Mutations in a minibinder against an Acinetobacter lipoprotein

The target was an NF045616 family extracytoplasmic (lipo)protein from Acinetobacter.

Target sequence: MNKSVFLYVSIGLFISGCNQQNHELNIKMSNENLCIYTNEHQGYKTENFLVHFGLINFDKDYKAEYENKYNNTVFPTEIKNCIYIPLNKIEKDKAYTITLSTINKTFTSRICILEKNNSFSIKQVKAGESTCD

Starting binder sequence: MEIKILSAKMKGKYLSVLVEVDGEKIKSFFRVDEDGDVFFLLSYAEAKKGKSLNLAASLEDGKIVIEVED

Co-folded model of the target and the binder:
């Protein structure tokens, strides 16, 4: 079955009014880590998934500066089972795309980590932007 | 909708694909693991222009199959 041709036809039926292509990745600060999760309500199933992030740069090909593959791992559906990313892997005051990819879905957030007075905070970056402004 | 694959380049386990969708060129990046898993990473249309295309790729009978999902 060739999905490329039939998905075009099927998508024409589905996307005629309201297809939202974004899957949002939720990110919380937790001590010296980011806690990422998807808010997907499918229980505590195990999956293979890839966590990756890279600097937002619209002038160059995407390059993941961090990648970690999780095999047969409980999918992060909420804060309690989130995936932790060490903050020391993220340069401060730079805009990143942080993504969790499965074989058929991606969950994405665009953020900066801001440092002020020995404290860190998360700032959301708007689509199409590449700075922490 | 007309989808053309203009080029595909494999470097290690990373696959980059240049695709034309209704006349627009989109670079898409995938990771292809040894166990057959294919992960979509990012496309420029989604990252740069705010457009979102959910693309998946798989290897089927020696062919790269690209799917557009809602």

Nothing was tested at the bench, so every structure and every effect on binding below is a model's prediction.

The first variant carried F40→L, in the binder's fourth strand. F40 had packed against target T106 and made a backbone hydrogen bond to S101. The predicted interaction gained strength over the starting design, and the variant became the incumbent. Leucine kept both contacts, while binder Y44 gained a hydrogen bond to the backbone of target N57. A smaller, aliphatic side chain may have fitted better beside the threonine.

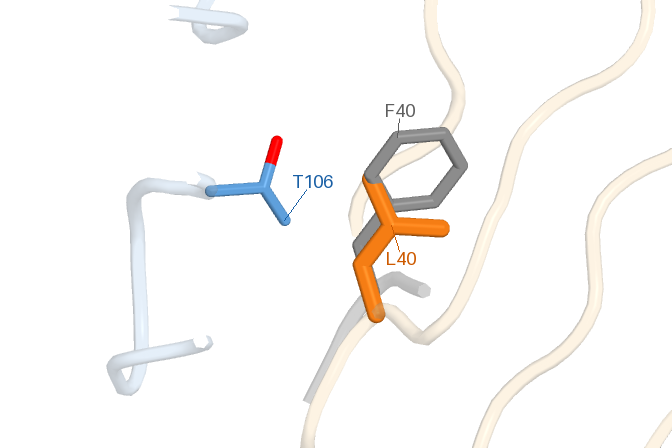
F40→L beside target T106, with the old side chain gray, the new one orange and target residues blue. Each close-up shows one of several predicted models, with close polar atoms joined by dashes; only those that persist from model to model count as bonds in the text.

Y14→N and I66→N were tried together. Binder Y14 had hydrogen-bonded to and packed against target E67, while I66, in the sixth strand, lay against target V9 and paired its backbone with S10 and G12. In silico, affinity fell sharply. No reliable bound arrangement emerged. Small polar residues probably could not replace the lost packing, though either mutation could have been responsible.

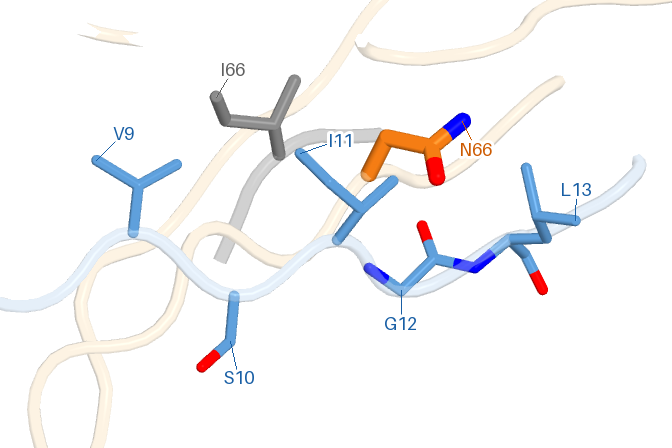
I66→N with target V9, S10, I11, G12 and L13.

Next came V38→M with I64→W. Binder V38 had grazed target T102 and I103, and I64 had packed on target L7 and paired its backbone with Y8. The model suggested lower affinity than before. The binder shifted, M38 only brushed I103, and W64 found no lasting contact. Tryptophan may have been too bulky for the backbone pairing, but its effect was not isolated.

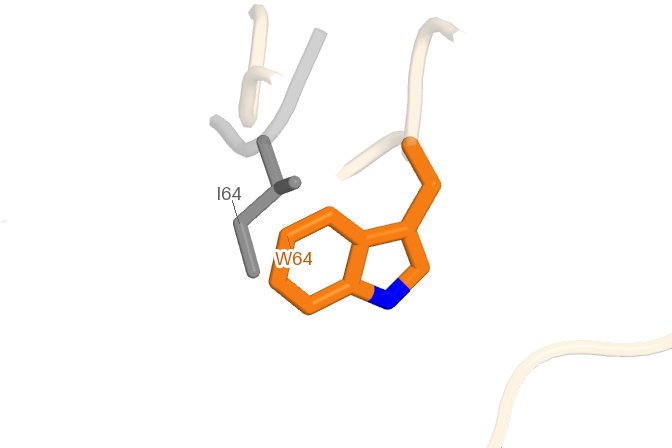
I64→W, with no target residue near enough to be drawn.

F39→I and L41→N both altered the fourth strand. Binder F39 had sat among target F49, L50, K69, S101 and T102, and L41 against H52 and Y62. Applied to the incumbent, the pair strongly disfavored predicted binding. The model could not place the binder with confidence. Removing a ring and a nonpolar neighbor at once probably left this broad patch poorly covered.

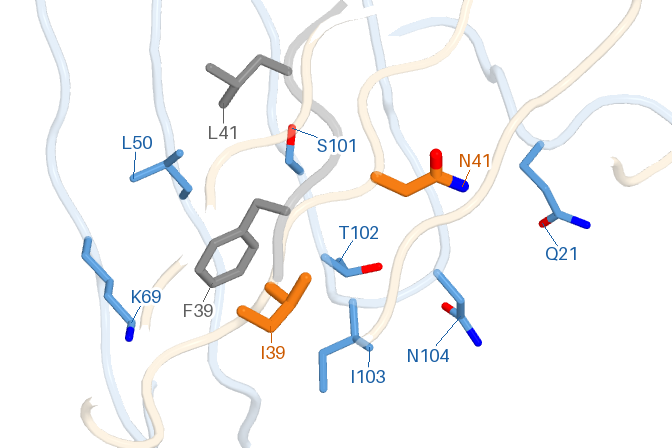
F39→I and L41→N with target Q21, L50, K69 and S101 to N104.

Another variant combined D33→N, at a residue salt-bridged to target K69, with F39→H, at the ring that packed on the same lysine and the patch around L50. Judged against the incumbent, it conferred greatly diminished binding in the model. Again the placement was uncertain. The lost negative charge, the smaller and more polar ring, or both may have been the cause.

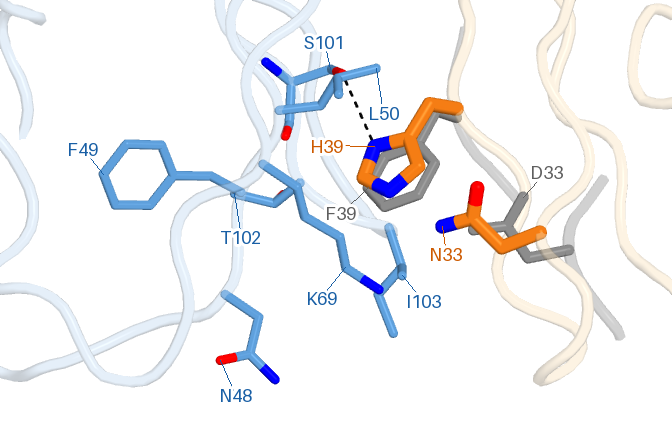
D33→N and F39→H with target N48, F49, L50, K69 and S101 to I103.

S28→M changed a third-strand residue with no lasting target contact, and I64→V shortened the side chain lying on target L7. The predicted interaction kept about the strength of the incumbent, which stayed in place. M28 remained out of contact. V64 lost the packing but retained the backbone bond to target Y8, suggesting that the pairing mattered more.

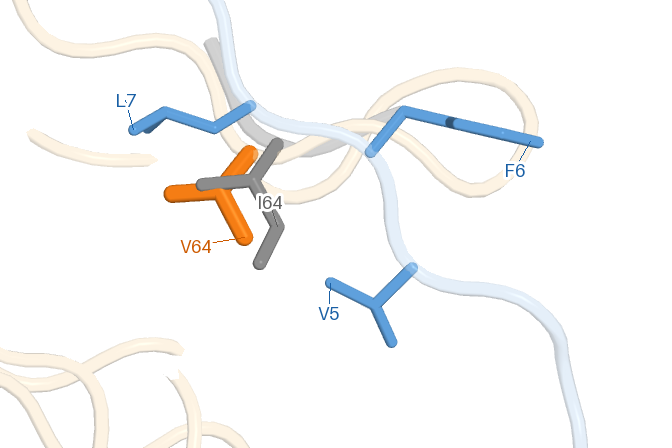
I64→V with target V5, F6 and L7.

Y14→P and I64→L replaced the binder's contacts with target E67 and L7, respectively. In silico, they lowered affinity considerably. P14 merely grazed target Y62, and L64 skimmed F6, L7 and Y8 without the backbone pairing. Proline lacks both the tyrosine hydroxyl and a backbone NH, so it may also have disturbed the binder's second strand, although the mutations were not separated.

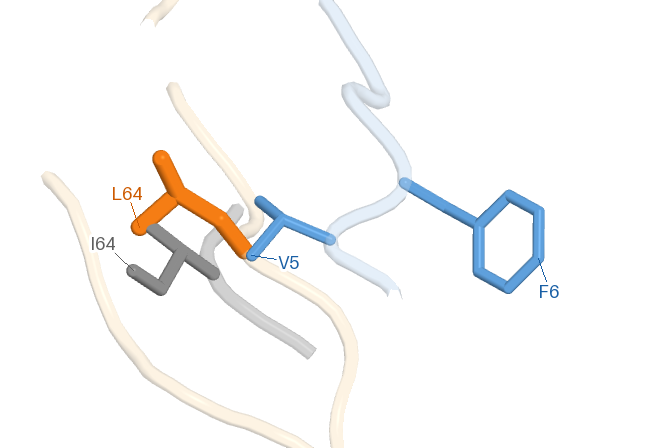
I64→L with target V5 and F6.

F39→Y added a hydroxyl to the ring nestled among target F49, L50, K69, S101 and T102. The model left affinity about where it was, and the mutation was not kept. Tyrosine held most of the packing, trading target F49 for I103, while binder D35 and D37 lost their salt bridges to K69. The site appeared to accept either six-membered ring.

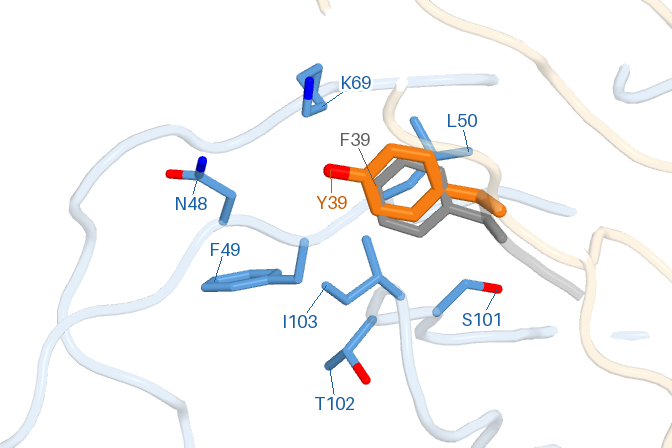
F39→Y with target N48, F49, L50, K69 and S101 to I103.

L40→Y revisited the residue that packed on target T106 and bonded to S101 through its backbone. Applied to the incumbent, it disfavored computed binding. Both contacts persisted, so they did not explain the loss. Leucine had now outperformed two aromatics, consistent with a preference for less bulk here.

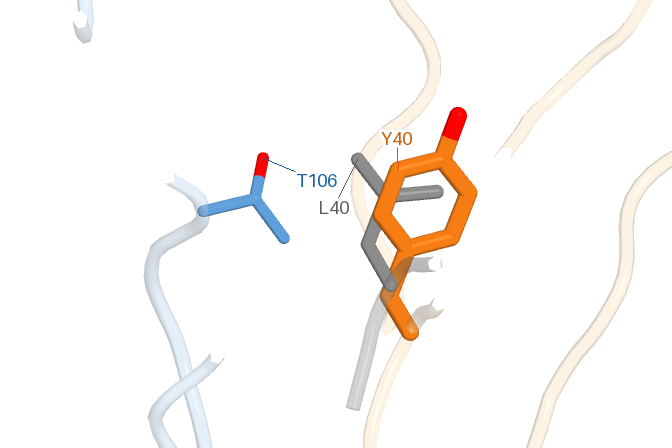
L40→Y beside target T106.

V65→Y enlarged a sixth-strand residue that had only brushed target S10. Against the incumbent, it conferred essentially no change in predicted binding and was set aside. The ring packed on target Y8, but binder D35 and D37 again let go of K69. The gain and losses may have canceled.

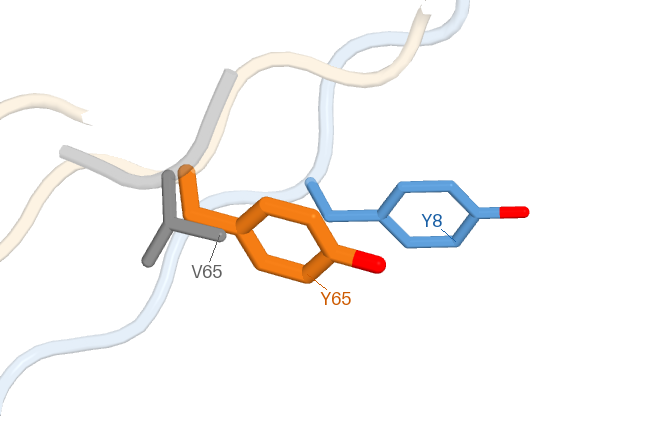
V65→Y beside target Y8.

K27→R and F29→Y lay in the third strand, where K27 had formed a salt bridge with target D61 and F29 had packed on D61 and Y62. The modelled interaction lost much of the incumbent's strength. Y29 kept the packing and added hydrogen bonds to both residues, but R27 made no lasting contact, and binder Y44 lost its bonds to the backbone of target N57 and K60. The new bonds may have come at the expense of neighboring ones.

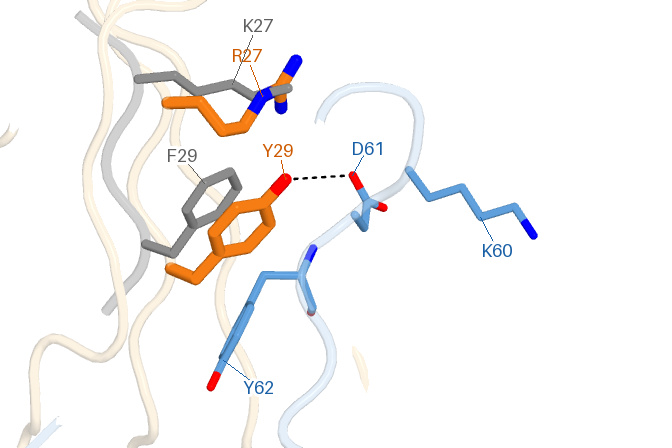
K27→R and F29→Y with target K60, D61 and Y62.

A8→N changed a first-strand residue that scarcely reached target V9. In silico, affinity was little altered, and the incumbent stood. Asparagine only grazed target L7, a nonpolar side chain with little to offer an amide.

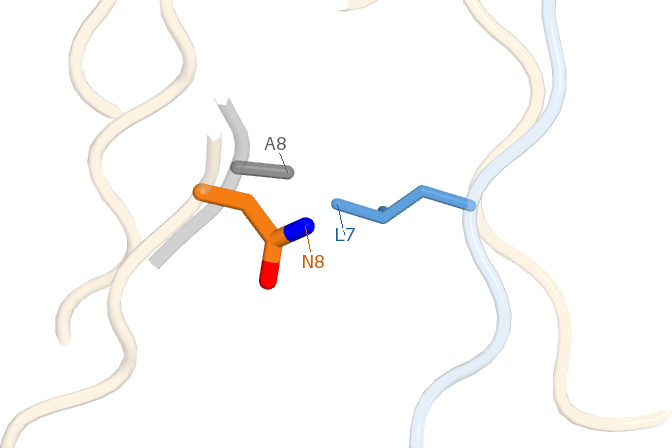
A8→N beside target L7.

D33→K reversed the charge of a residue salt-bridged to target K69. The model suggested that affinity ended lower than before. The lysine packed on K69 and formed a salt bridge with target E67, while binder Y14 lost its hold on E67. The new ion pair probably did not repay the contacts it displaced.

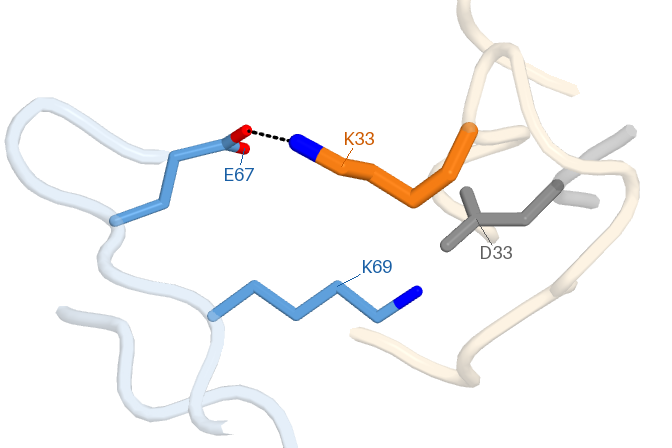
D33→K with target E67 and K69.

S52→T added a methyl group to a binder loop residue with no persistent target contact. Applied to the incumbent, it was roughly binding-neutral in the model and was not retained. Threonine just reached target N22, apparently too lightly to matter.

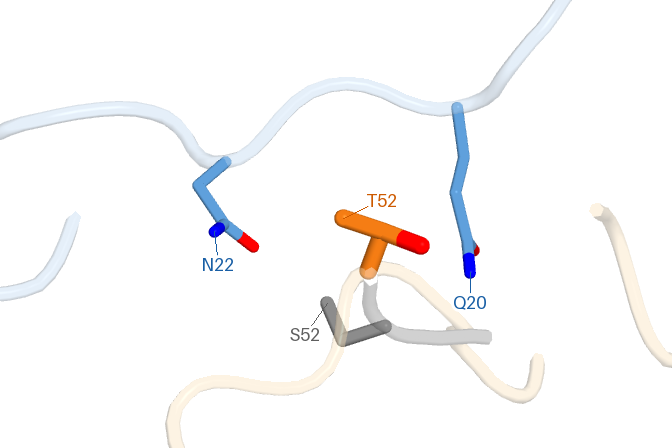
S52→T with target Q20 and N22.

K48→D and K49→P replaced neighboring loop lysines, neither of which held a steady target contact in the incumbent. Together they conferred improved predicted binding, and this variant became the incumbent. P49 packed on target F58 and D48 stayed free, while binder K27 lost its salt bridge to target D61. Proline rings sit well against aromatics and can stiffen loops, but the change in charge could also have contributed.

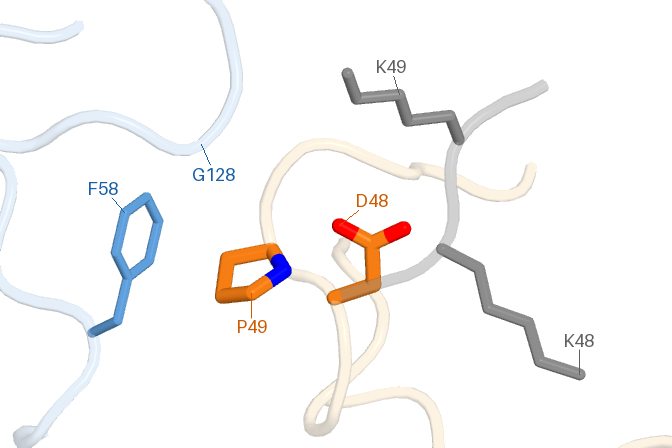
K48→D and K49→P with target F58 and G128.

Y44→F removed the hydroxyl from a ring packed on target F58, and G50→D added a side chain where the binder loop skimmed target A127 and G128. The computed interaction was far weaker than the incumbent's. D50 packed on A127 and hydrogen-bonded to the backbone of G128, but F44 barely reached F58. The hydroxyl may have helped position the ring, or the loop may have needed glycine's flexibility.

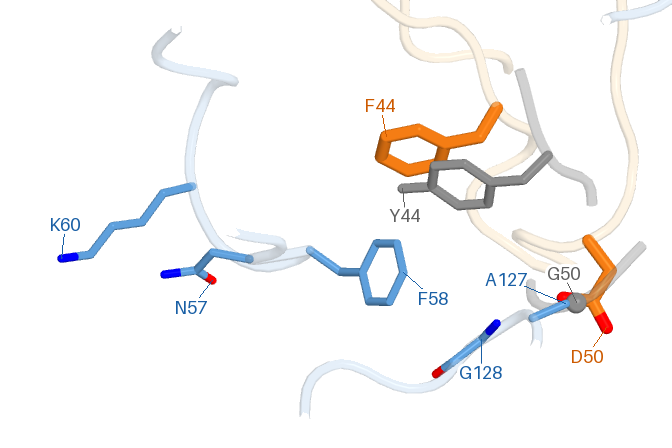
Y44→F and G50→D with target N57, F58, K60, A127 and G128.

I3→V and I5→M altered first-strand residues that had packed on target L13 and I11, respectively. In silico, affinity hardly moved, and neither was carried forward. V3 touched target I11 and L13, and M5 touched V9 and I11. This nonpolar stretch seemed tolerant of different hydrophobic shapes.

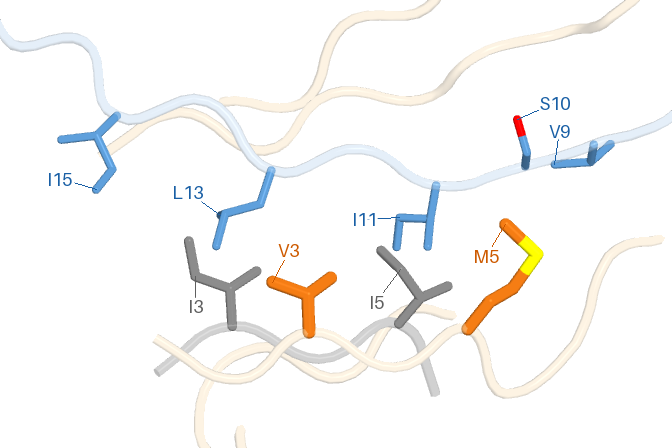
I3→V and I5→M with target V9, S10, I11, L13 and I15.

L15→I changed a second-strand residue that grazed target V9, and A56→D a fifth-strand residue without lasting contact. The model put affinity lower than before. I15 lost touch with the target, and D56 only brushed target N104. Such small contact changes left the decline unexplained.

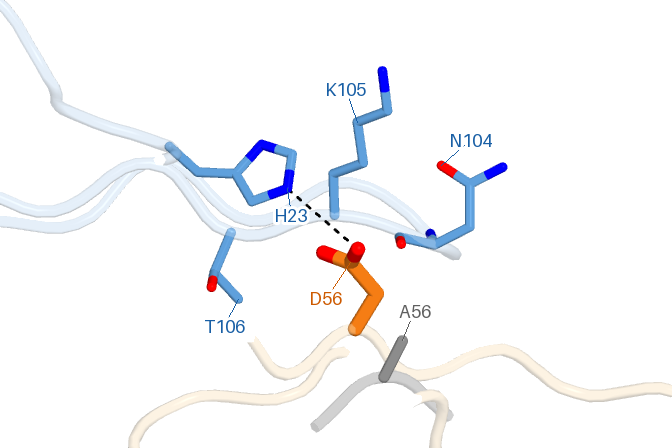
A56→D with target H23, N104, K105 and T106.

L42→Q placed an amide on a fourth-strand residue that had packed against target Y62. Applied to the incumbent, it favored predicted binding and was kept. Glutamine still packed on Y62, but the binder shifted. Its Y44 bonded to the backbone of target F58, and its N54 and E69 engaged target N104, while L40 left T106. The benefit probably came from this resettling.

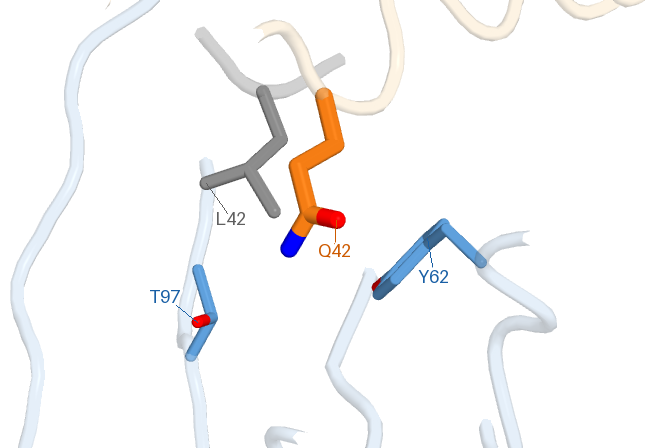
L42→Q with target Y62 and T97.

That variant was the best overall. It carried F40→L, L42→Q, K48→D and K49→P, and was predicted to bind far better than the starting design, with a confidently modelled interface.

Final binder sequence: MEIKILSAKMKGKYLSVLVEVDGEKIKSFFRVDEDGDVFLLQSYAEADPGKSLNLAASLEDGKIVIEVED

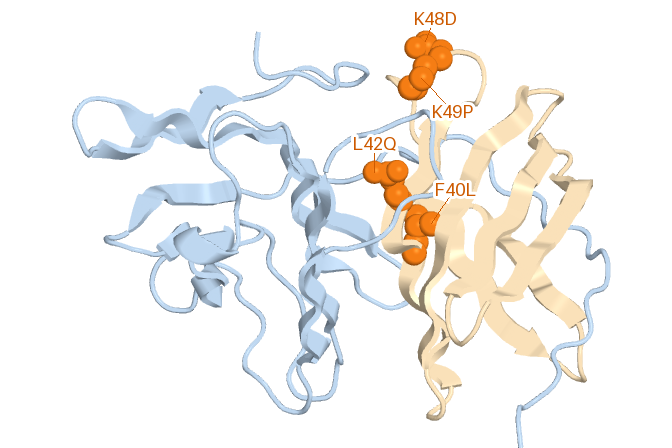
The final complex, with the target pale blue, the binder pale orange and the side chains that differ from the start as orange spheres.

For this target, the predictions favored an interface built around the binder's fourth strand. Position 39 suited phenylalanine or tyrosine against target L50, K69, S101 and T102. Position 40, bonded through its backbone to target S101, preferred leucine to an aromatic. Binder L41 and F29 supplied nonpolar packing on target Y62, and glutamine did better than leucine at 42. Around them, the favored design had aspartate at 33 facing target K69, Y14 and R31 engaging target E67, and Y44 and P49 against target F58, with the proline tested only alongside D48. The salt bridges from binder D35 and D37 seemed more dispensable, and positions 3 and 5 tolerated other hydrophobic residues.

The predictions argued against a positive charge at 33 and an aromatic at 40. They also disfavored variants that removed Y14, put isoleucine or histidine at 39, placed asparagine at 41 or 66, lost the backbone pairing at 64, or combined R27 with Y29 or F44 with D50, though all of that evidence came from double mutants. New hydrogen bonds or salt bridges did not help when established contacts were lost with them.